# Substitutions in an antibody Fv against heat shock protein 15

The target is heat shock protein 15: MRIDKYLWCVRYYKTRNIATEACKKGHIRINGEAAKASKEVFPQDKIQIRKDQITYEIVVNDLPESRVGAKLVDLYRTDNTPPEAFEQAQAQQQAQEYYRKKGEGRPTKKDRRELEQFLENE

The starting Fv, with its heavy and light chains each numbered sequentially: VH: QVQLVQSGAEVKKPGASVKVSCKASGYISESTPVNWMRQAPGQGLEWMGWILTSSGKTTYADKFQGRVTFTLDTSISTAYMELSRLRSDDTAVYYCARYKLAPTGFSYWGQGTLVTVSS VL: DVVMTQSPLSLPVTLGQPASISCRSSQSLLLSKDFNLVHWYLQKPGQSPQLLIYLASNRASGVPDRFSGSGSGTDFTLKISRVEAEDVGVYYCMQAKDYPRTFGQGTKLEIK

This is the structural model for those sequences.
């Protein structure tokens, strides 16, 4: 089974095309190596998925036939993502909200430094 | 209407090889492997390994590593198990089996192939 | 390898009476909170094995509701509420969490 289809089947991406694009952007690794969308996956493979500021770490349990319901996903993958990855993503989201409130346009070096001080004092 | 039909019984001498076929009819998911088990007379079931029909990727139980080879001929929907350097304790019924849907257990079994190894 | 230990190995039962078969694994078969990767098979005399129960507690298609499976982690049970003559054969549990896949020794159910 291709990695792009597998990731769609286990619900990391809403469509297979989005999964394919994630592979092209270098967001997907299989057993430590960047994966093309056509790379095959096998049971026991370790996959890293960079998505929404989280680096997911999963193990393939088994290969599904097609996209599975959310209740069944755990049959096909084990999520070993460290809890820290979720905490880091939340901090990054709060930073993005801070920049949105502060103003329009790209953040400056000064704005980034202020944000880092804010996150450190919290 | 899924059926797995295996090749007929074989009698072999020690040191020979045997090749058992398993032909599928009806629809079976490409993502489910062909599993091979054996059962010595009066004994339990022993898993030998599997082959993925989509890629030909194999996994062998350590006990059989180096003596067993799984292959496919997808043009005729057939999997093969070849066991080499046969010993008398390889006398068993050999089964192929497949999931209906992974990982729900083996819903489809071949009828079994008796392999007798005797001098 | 994960060792699957069945008890009893021989189970004589009177027709119409309940039967219970135990299967214990050397390692937890629990996958996440919800799934135990153990399956039960019946091998009737002269036949190939047939799937009875998958994922510890789900009956396979066509299996009568007098068969039920239960358990979690390392301890699993197959129950037959009322044994019928057609239930004679050898029952196997198999784990599907780890490689190699392994079976219990079998439990031979006989009518006494």
């Amino acid at each position: 089974m291709r990695i792009d289809k597998y990731l769609w089947c286990v619900r990391y991406y809403k469509t297979r095309n989005i999964a394919t694009e994630a592979c092209k952007k270098g967001h997907i690794r299989i057993n430590g190596e960047a994966a093309k969308a056509s790379k095959e996956v096998f049971p026991q493979d370790k996959i890293q998925i960079r998505k929404d500021q989280i680096t997911y770490e999963i193990v393939v349990n088994d290969l599904p036939e097609s996209r599975v319901g959310a209740k069944l996903v755990d049959l096909y993958r084990t999520d070993n993502t460290p809890p820290e990855a979720f905490e880091q993503a939340q901090a990054q989201q709060q930073a993005q909200e801070y920049y949105r409130k502060k103003g329009e346009g790209r953040p400056t070096k000064k704005d980034r430094r202020e944000l880092e001080q804010f996150l450190e004092n919290e | 209407q899924v059926q797995l039909v295996q090749s007929g019984a074989e009698v072999k001498k020690p040191g020979a090889s045997v090749k058992v076929s398993c032909k599928a009819s009806g629809y079976i998911s490409e993502s489910t492997p062909v599993n091979w088990m054996r059962q010595a007379p009066g004994q339990g079931l022993e898993w030998m390994g599997w082959i993925l029909t989509s890629s030909g990727k194999t996994t062998y139980a350590d006990k059989f590593q180096g003596r067993v080879t799984f292959t496919l001929d997808t043009s005729i929907s057939t999997a093969y198990m070849e066991l080499s350097r046969l010993r008398s304790d390889d006398t068993a019924v050999y089964y192929c089996a497949r999931y209906k849907l992974a990982p729900t257990g083996f819903s489809y079994w071949g009828q079994g192939t008796l392999v007798t190894v005797s001098s | 390898d994960v060792v699957m230990t069945q008890s009893p190995l021989s189970l004589p039962v009177t027709l119409g009476q309940p039967a219970s078969i135990s299967c214990r694994s050397s390692q937890s078969l629990l996958l996440s909170k919800d799934f135990n990767l153990v399956h039960w098979y019946l091998q009737k005399p002269g036949q190939s094995p047939q799937l009875l129960i998958y994922l510890a507690s789900n009956r396979a298609s066509g299996v009568p509701d007098r068969f039920s499976g239960s358990g979690s982690g390392t301890d699993f049970t197959l129950k037959i509420s009322r044994v019928e003559a057609e239930d004679v054969g050898v029952y196997y549990c198999m784990q599907a969490k780890d490689y190699p896949r392994t079976f219990g020794q079998g439990t031979k159910l006989e009518i006494k």

All structures and binding outcomes here are computed predictions, and none has been measured.

## Variant 1: phenylalanine in place of heavy Tyr27

Heavy Tyr27, in CDR-H1, hydrogen-bonds to target Glu65. Does phenylalanine here improve predicted binding, or is it a liability?

Result: It's a predicted liability, and the starting design remains the running best. No reliable bound structure emerges. Phenylalanine lacks tyrosine's hydroxyl, so losing the hydrogen bond is the likely cause.

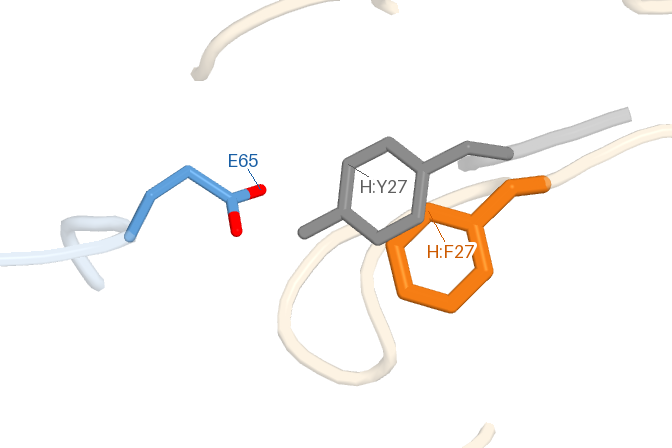
Phenylalanine (orange) in place of heavy Tyr27 (gray), with target Glu65 (blue). These views use one predicted model apiece and draw its polar contacts as dashes; a bond that most other predictions lack is treated as absent in the text.

## Variant 2: methionine in place of light Leu37

Light Leu37, in CDR-L1, makes no consistent contact with the target. Would methionine leave the Fv binding any differently?

Result: Yes, it is predicted to bind more strongly, and this becomes the running best. Light Met37 rests against target Leu75, probably because its longer, flexible side chain reaches where leucine cannot.

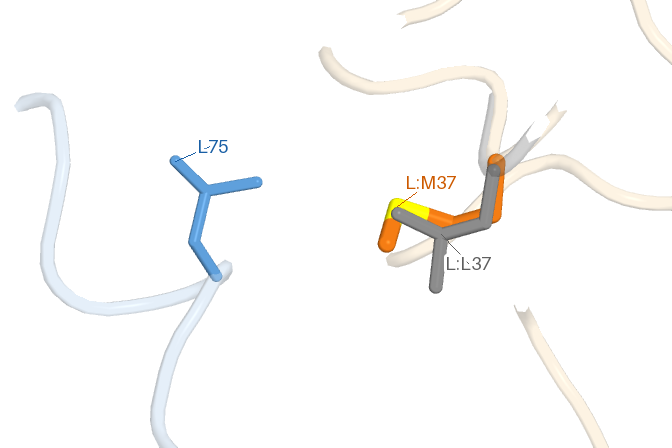
Methionine in place of light Leu37, with target Leu75.

## Variant 3: valine in place of light Phe35

Light Phe35, in CDR-L1, lies against the target's helical residues Leu72, Asp74 and Leu75. What consequence does valine have for binding?

Result: Predicted binding becomes far weaker, and the Fv cannot be placed with confidence. Valine is hydrophobic but presumably too short to cover the same surface.

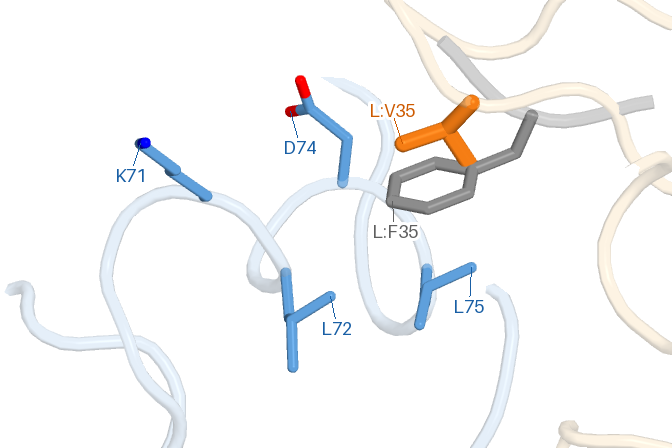
Valine in place of light Phe35, with target Lys71, Leu72, Asp74 and Leu75.

## Variant 4: proline in place of heavy Ser29, alanine in place of heavy Ser55, leucine in place of heavy Pro103

Heavy Ser29 hydrogen-bonds to target Glu65, heavy Ser55 touches target Phe42, and heavy Pro103 sits against target Leu75 and Tyr76. How would you rate these substitutions together?

Result: Very harmful, by prediction, with no dependable binding geometry. Proline removes a hydrogen-bonding hydroxyl and leucine may reshape CDR-H3, but this variant cannot separate the three effects.

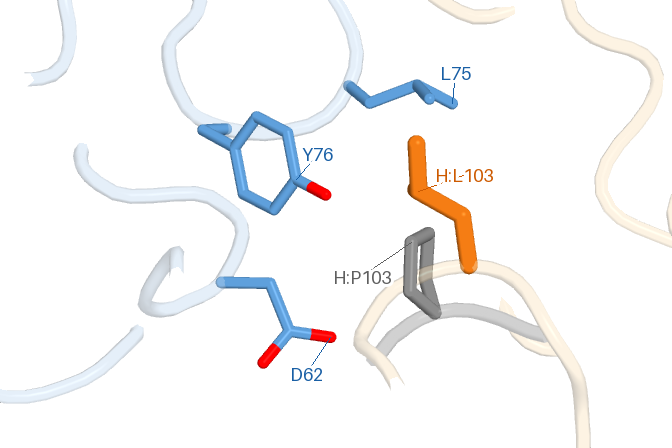
Leucine in place of heavy Pro103, overlaid on the earlier pose with target Asp62, Leu75 and Tyr76.

## Variant 5: methionine in place of light Phe35

The ring of light Phe35 contacts target Leu72, Asp74 and Leu75. Does methionine compromise binding relative to the running best?

Result: Yes, it severely compromises predicted binding and leaves the complex uncertain. Since neither valine nor methionine serves, the flat aromatic shape seems to matter beyond hydrophobicity alone.

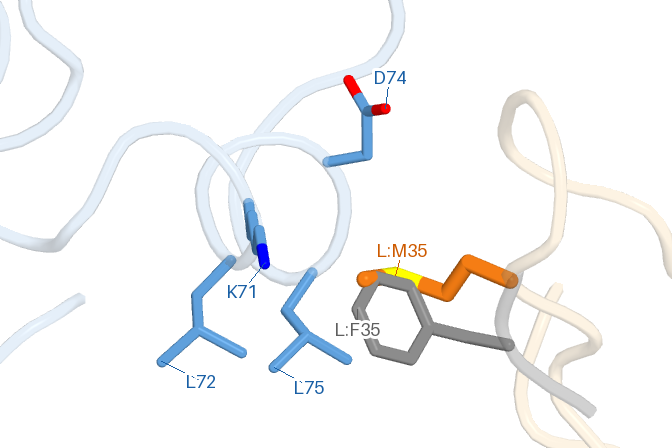
Methionine in place of light Phe35, with target Lys71, Leu72, Asp74 and Leu75.

## Variant 6: tyrosines in place of heavy Ser31 and Ser54, proline in place of heavy Ala102

Heavy Ser31 hydrogen-bonds to target Glu65, and heavy Ser54 grazes target Glu40. Heavy Ala102 contacts target Asp62 and makes a backbone hydrogen bond to target Tyr76. Do these substitutions leave affinity intact?

Result: No, predicted affinity drops. Heavy Tyr31 touches target Met1 and hydrogen-bonds to target Lys5 instead of Glu65. Heavy Tyr54 hydrogen-bonds to the target backbone at Met1 and Val41 and lies against Met1, Glu40 and Leu63. Heavy Pro102 keeps alanine's contacts, and heavy Ser29 gains packing with target Glu65. With so much gained, the contacts do not readily explain the drop.

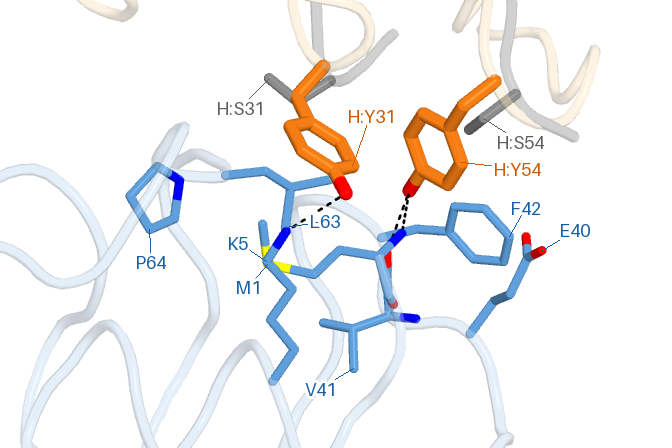
Tyrosines in place of heavy Ser31 and Ser54, with target Met1, Lys5, Glu40, Val41 and Leu63.

## Variant 7: isoleucine in place of heavy Ser31, leucine in place of heavy Tyr99, histidine in place of light Tyr99

Heavy Ser31 hydrogen-bonds to target Glu65, heavy Tyr99 brushes target Asp62, and light Tyr99 leans on target Gln44. Does this combination improve binding, or is it a liability?

Result: It's a large predicted liability, yielding no trustworthy bound model. Isoleucine cannot supply serine's hydroxyl and histidine may cover target Gln44 less well, though neither effect is isolated.

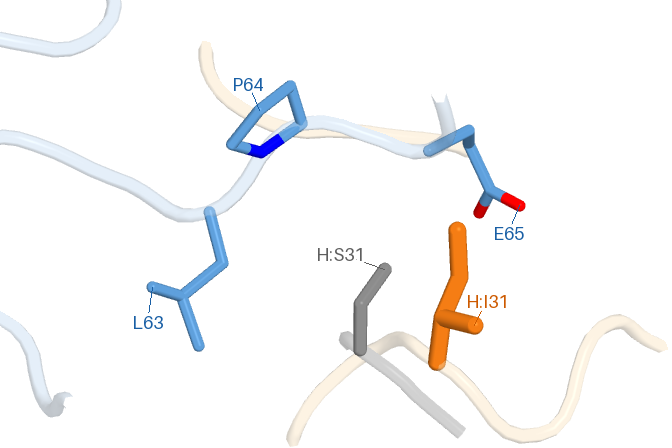
Isoleucine in place of heavy Ser31, overlaid on the earlier pose with target Leu63, Pro64 and Glu65.

## Variant 8: lysine in place of light Leu31

Light Leu31, in CDR-L1, nestles against target Leu75. Would lysine leave the Fv binding any differently from the running best?

Result: Yes, it is predicted to bind far more weakly, with no clear placement on the target. Burying a charge against this hydrophobic spot is probably costly, even with target Asp74 nearby.

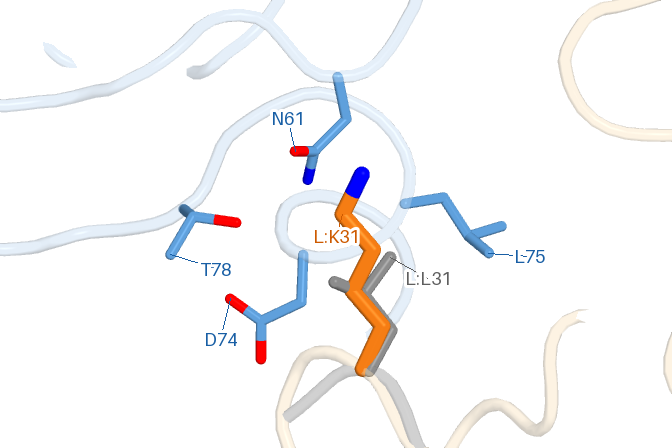
Lysine in place of light Leu31, overlaid on the earlier pose with target Asn61, Asp74, Leu75 and Thr78.

## Variant 9: leucine in place of heavy Lys57

Heavy Lys57, in CDR-H2, lies against target Phe42. What consequence does leucine have for binding?

Result: Predicted binding becomes weaker. Leucine still touches target Phe42 and heavy Pro103 gains contact with target Asp62, but heavy Ser31 loses its hydrogen bond to target Glu65. The branched side chain may shift how the heavy chain sits.

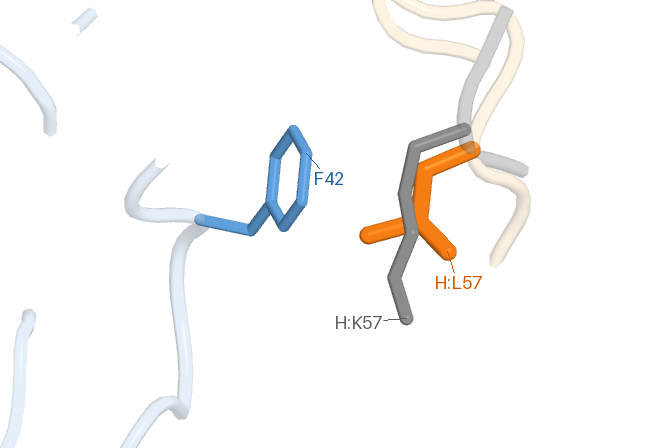
Leucine in place of heavy Lys57, with target Phe42.

## Variant 10: isoleucine in place of heavy Ser55

Heavy Ser55, in CDR-H2, also touches target Phe42. How would you rate isoleucine as a modification?

Result: Very harmful to predicted binding, and the bound arrangement is uncertain. A hydrophobic group should suit phenylalanine, so the likelier problem is too little room for a bulky, branched side chain.

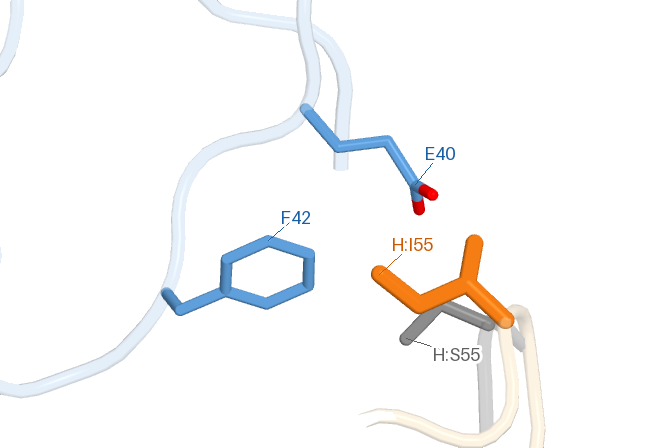
Isoleucine in place of heavy Ser55, overlaid on the earlier pose with target Glu40 and Phe42.

## Variant 11: methionine in place of light Tyr99

Light Tyr99, in CDR-L3, rests on Gln44 in a target strand. Does methionine compromise binding relative to the running best?

Result: Yes, it greatly compromises computed binding, and no convincing complex appears. A flexible chain may be a poor replacement for the ring's broad face.

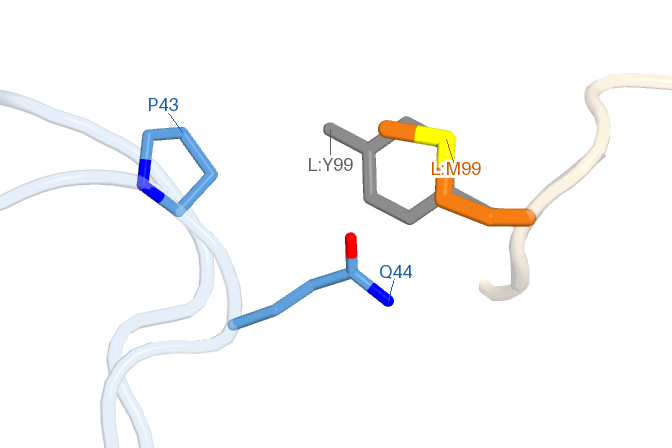
Methionine in place of light Tyr99, overlaid on the earlier pose with target Pro43 and Gln44.

## Variant 12: asparagine in place of light Tyr99

Asparagine puts a polar amide where light Tyr99 meets target Gln44. Does it leave affinity intact?

Result: No, predicted affinity drops sharply, again without a reliable structure. Together with methionine, and less directly histidine in variant 7, this suggests that the site favors tyrosine's size and shape.

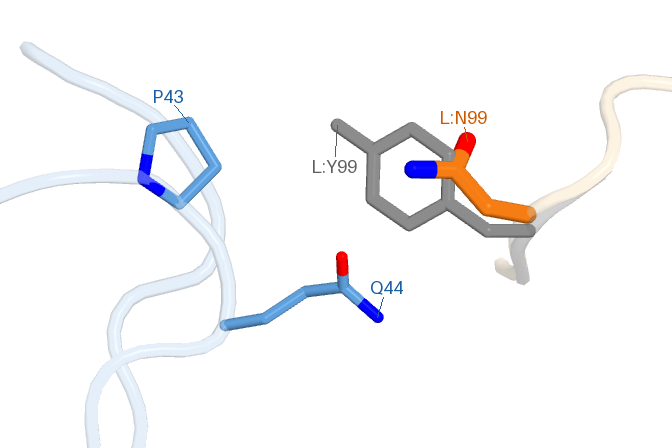
Asparagine in place of light Tyr99, overlaid on the earlier pose with target Pro43 and Gln44.

## Variant 13: alanine in place of heavy Ser55

Heavy Ser55 contacts target Phe42, and alanine removes only its hydroxyl. Does this improve binding, or is it a liability?

Result: It improves predicted binding and joins light Met37 in the running best. Alanine keeps the contact, plausibly offering the ring a nonpolar surface without isoleucine's bulk. The loss in variant 4 therefore probably involves one or both of its other substitutions.

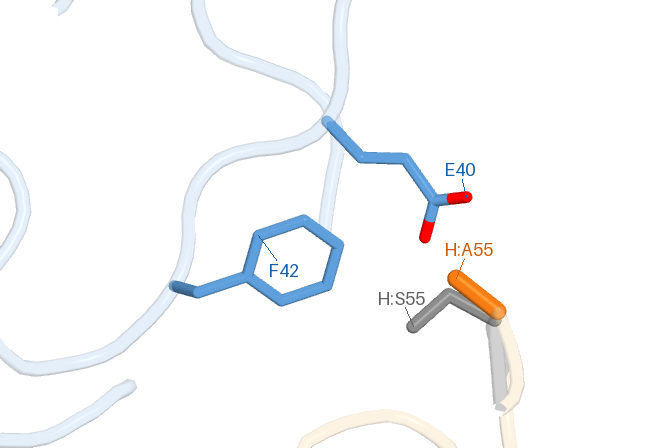
Alanine in place of heavy Ser55, with the earlier binder overlaid on the new pose beside target Glu40 and Phe42.

## Variant 14: tyrosine in place of heavy Leu52

Heavy Leu52, in CDR-H2, touches the target's loop residues Phe42 and Leu63. Would tyrosine leave the Fv binding any differently?

Result: Yes, it is expected to bind more strongly, and tyrosine enters the running best. It keeps both contacts and adds target Pro43, so the larger ring appears to cover this nonpolar patch more fully.

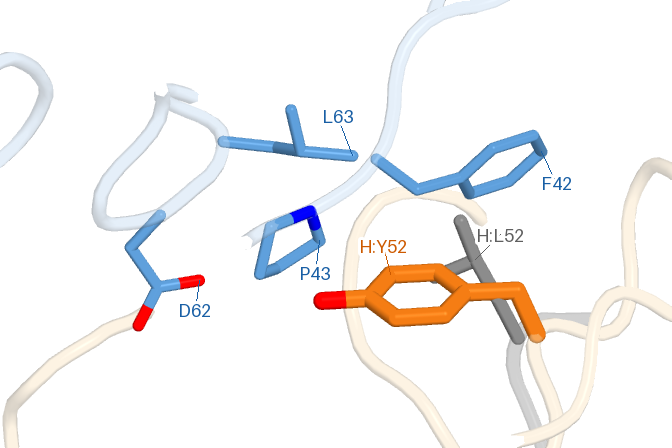
Tyrosine in place of heavy Leu52, with target Phe42, Pro43, Asp62 and Leu63.

## Variant 15: serine in place of heavy Thr32

Heavy Thr32, in CDR-H1, has no persistent partner on the target. What consequence does serine have for binding?

Result: Essentially none; predicted binding is about the same, and the running best keeps threonine. Serine finds no lasting contact either, which likely explains why a lost methyl group matters little.

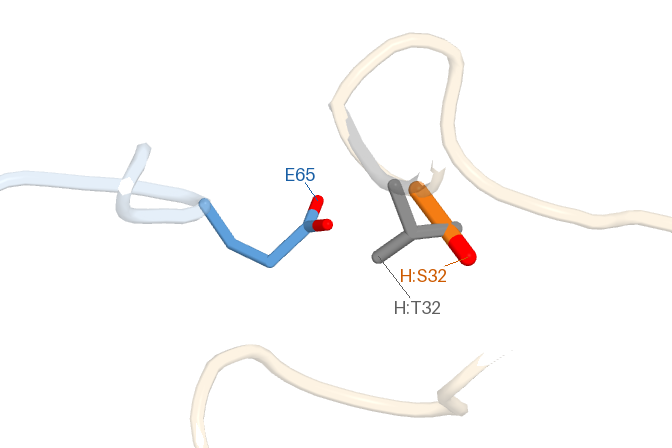
Serine in place of heavy Thr32, with target Glu65.

## Variant 16: aspartate in place of heavy Tyr52

Heavy Tyr52 spans target Phe42, Pro43 and Leu63. How would you rate aspartate here?

Result: Very harmful, by prediction. Aspartate retains only the Phe42 contact and brings a negative charge close to target Glu40. Lost packing and repulsion probably both contribute.

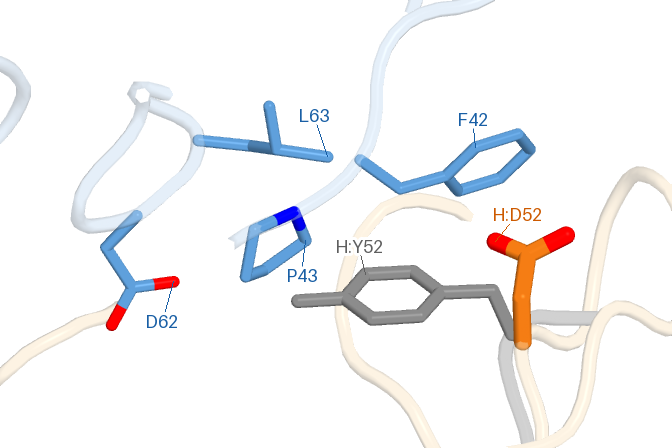
Aspartate in place of heavy Tyr52, with target Phe42, Pro43, Asp62 and Leu63.

## Variant 17: asparagine in place of heavy Ser31, glutamate in place of heavy Tyr99, glycine in place of light Ser32

In the running best, heavy Ser31 now only skims target Leu63, Pro64 and Glu65, and heavy Tyr99 grazes target Asp62. Light Ser32 touches and hydrogen-bonds to target Asp74. Do these substitutions compromise binding?

Result: No, they are a predicted improvement, and all three enter the running best. Heavy Asn31 lies against target Leu63 and hydrogen-bonds to target Glu65 and the Pro64 backbone. Meanwhile, heavy Glu99 sits near the like-charged target Asp62, and light Gly32 scarcely reaches target Asp74. The amide's bonds may outweigh these apparent costs, but no substitution can be credited alone.

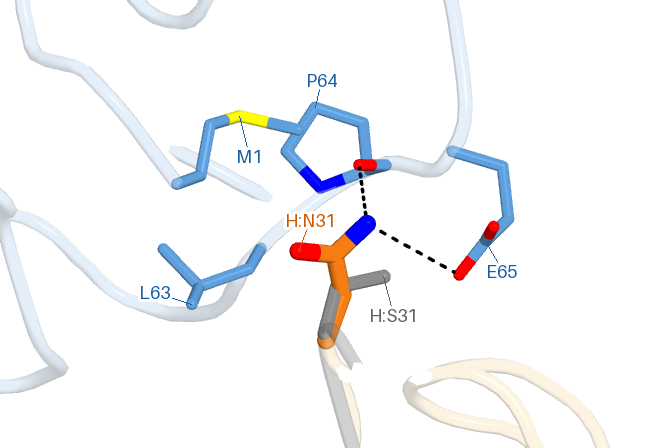
Asparagine in place of heavy Ser31, with target Met1, Leu63, Pro64 and Glu65.

## The overall best design

Variant 17 is the overall best, with predicted binding far better than the start and a confidently modelled interface. It carries heavy Asn31, Tyr52, Ala55 and Glu99, together with light Gly32 and Met37.

Its sequence: VH: QVQLVQSGAEVKKPGASVKVSCKASGYISENTPVNWMRQAPGQGLEWMGWIYTSAGKTTYADKFQGRVTFTLDTSISTAYMELSRLRSDDTAVYYCAREKLAPTGFSYWGQGTLVTVSS VL: DVVMTQSPLSLPVTLGQPASISCRSSQSLLLGKDFNMVHWYLQKPGQSPQLLIYLASNRASGVPDRFSGSGSGTDFTLKISRVEAEDVGVYYCMQAKDYPRTFGQGTKLEIK

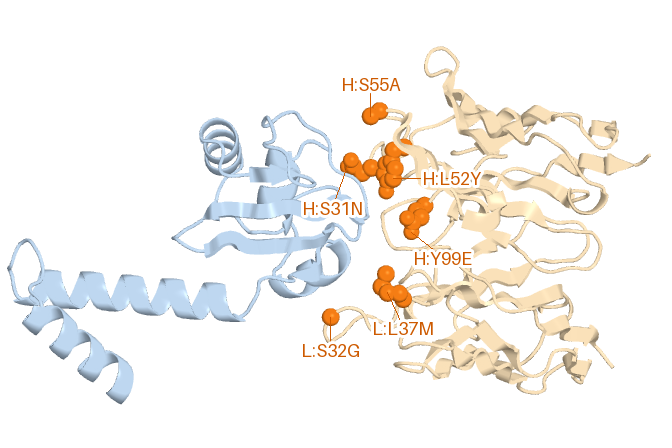
The final complex, with the target pale blue, the binder pale orange and side chains that differ from the start as orange spheres.

## What this target wants from a binder

Around target Phe42, Pro43 and Leu63, the predictions favor carefully sized packing: tyrosine at heavy 52, a small alanine at heavy 55 and lysine over leucine at heavy 57, alongside heavy Trp50. Next door, they favor keeping light Tyr99 against target Pro43 and Gln44.

Around target Leu75, they favor an aromatic ring at light 35, a nonpolar leucine at light 31 and methionine at light 37, although Met37, like heavy Ala55, is not a consistent contact in the final model. Light Leu55 and heavy Pro103 also pack here, while heavy Ala102 makes a backbone hydrogen bond to target Tyr76.

Near target Glu65, they favor side chains able to hydrogen-bond: tyrosine at heavy 27 and, on the weaker evidence of combined substitutions, serine at heavy 29 and asparagine at heavy 31.

The predictions argue against giving up the rings of light Phe35 and Tyr99, crowding heavy 55, or putting charge on the nonpolar contacts at light 31 and heavy 52.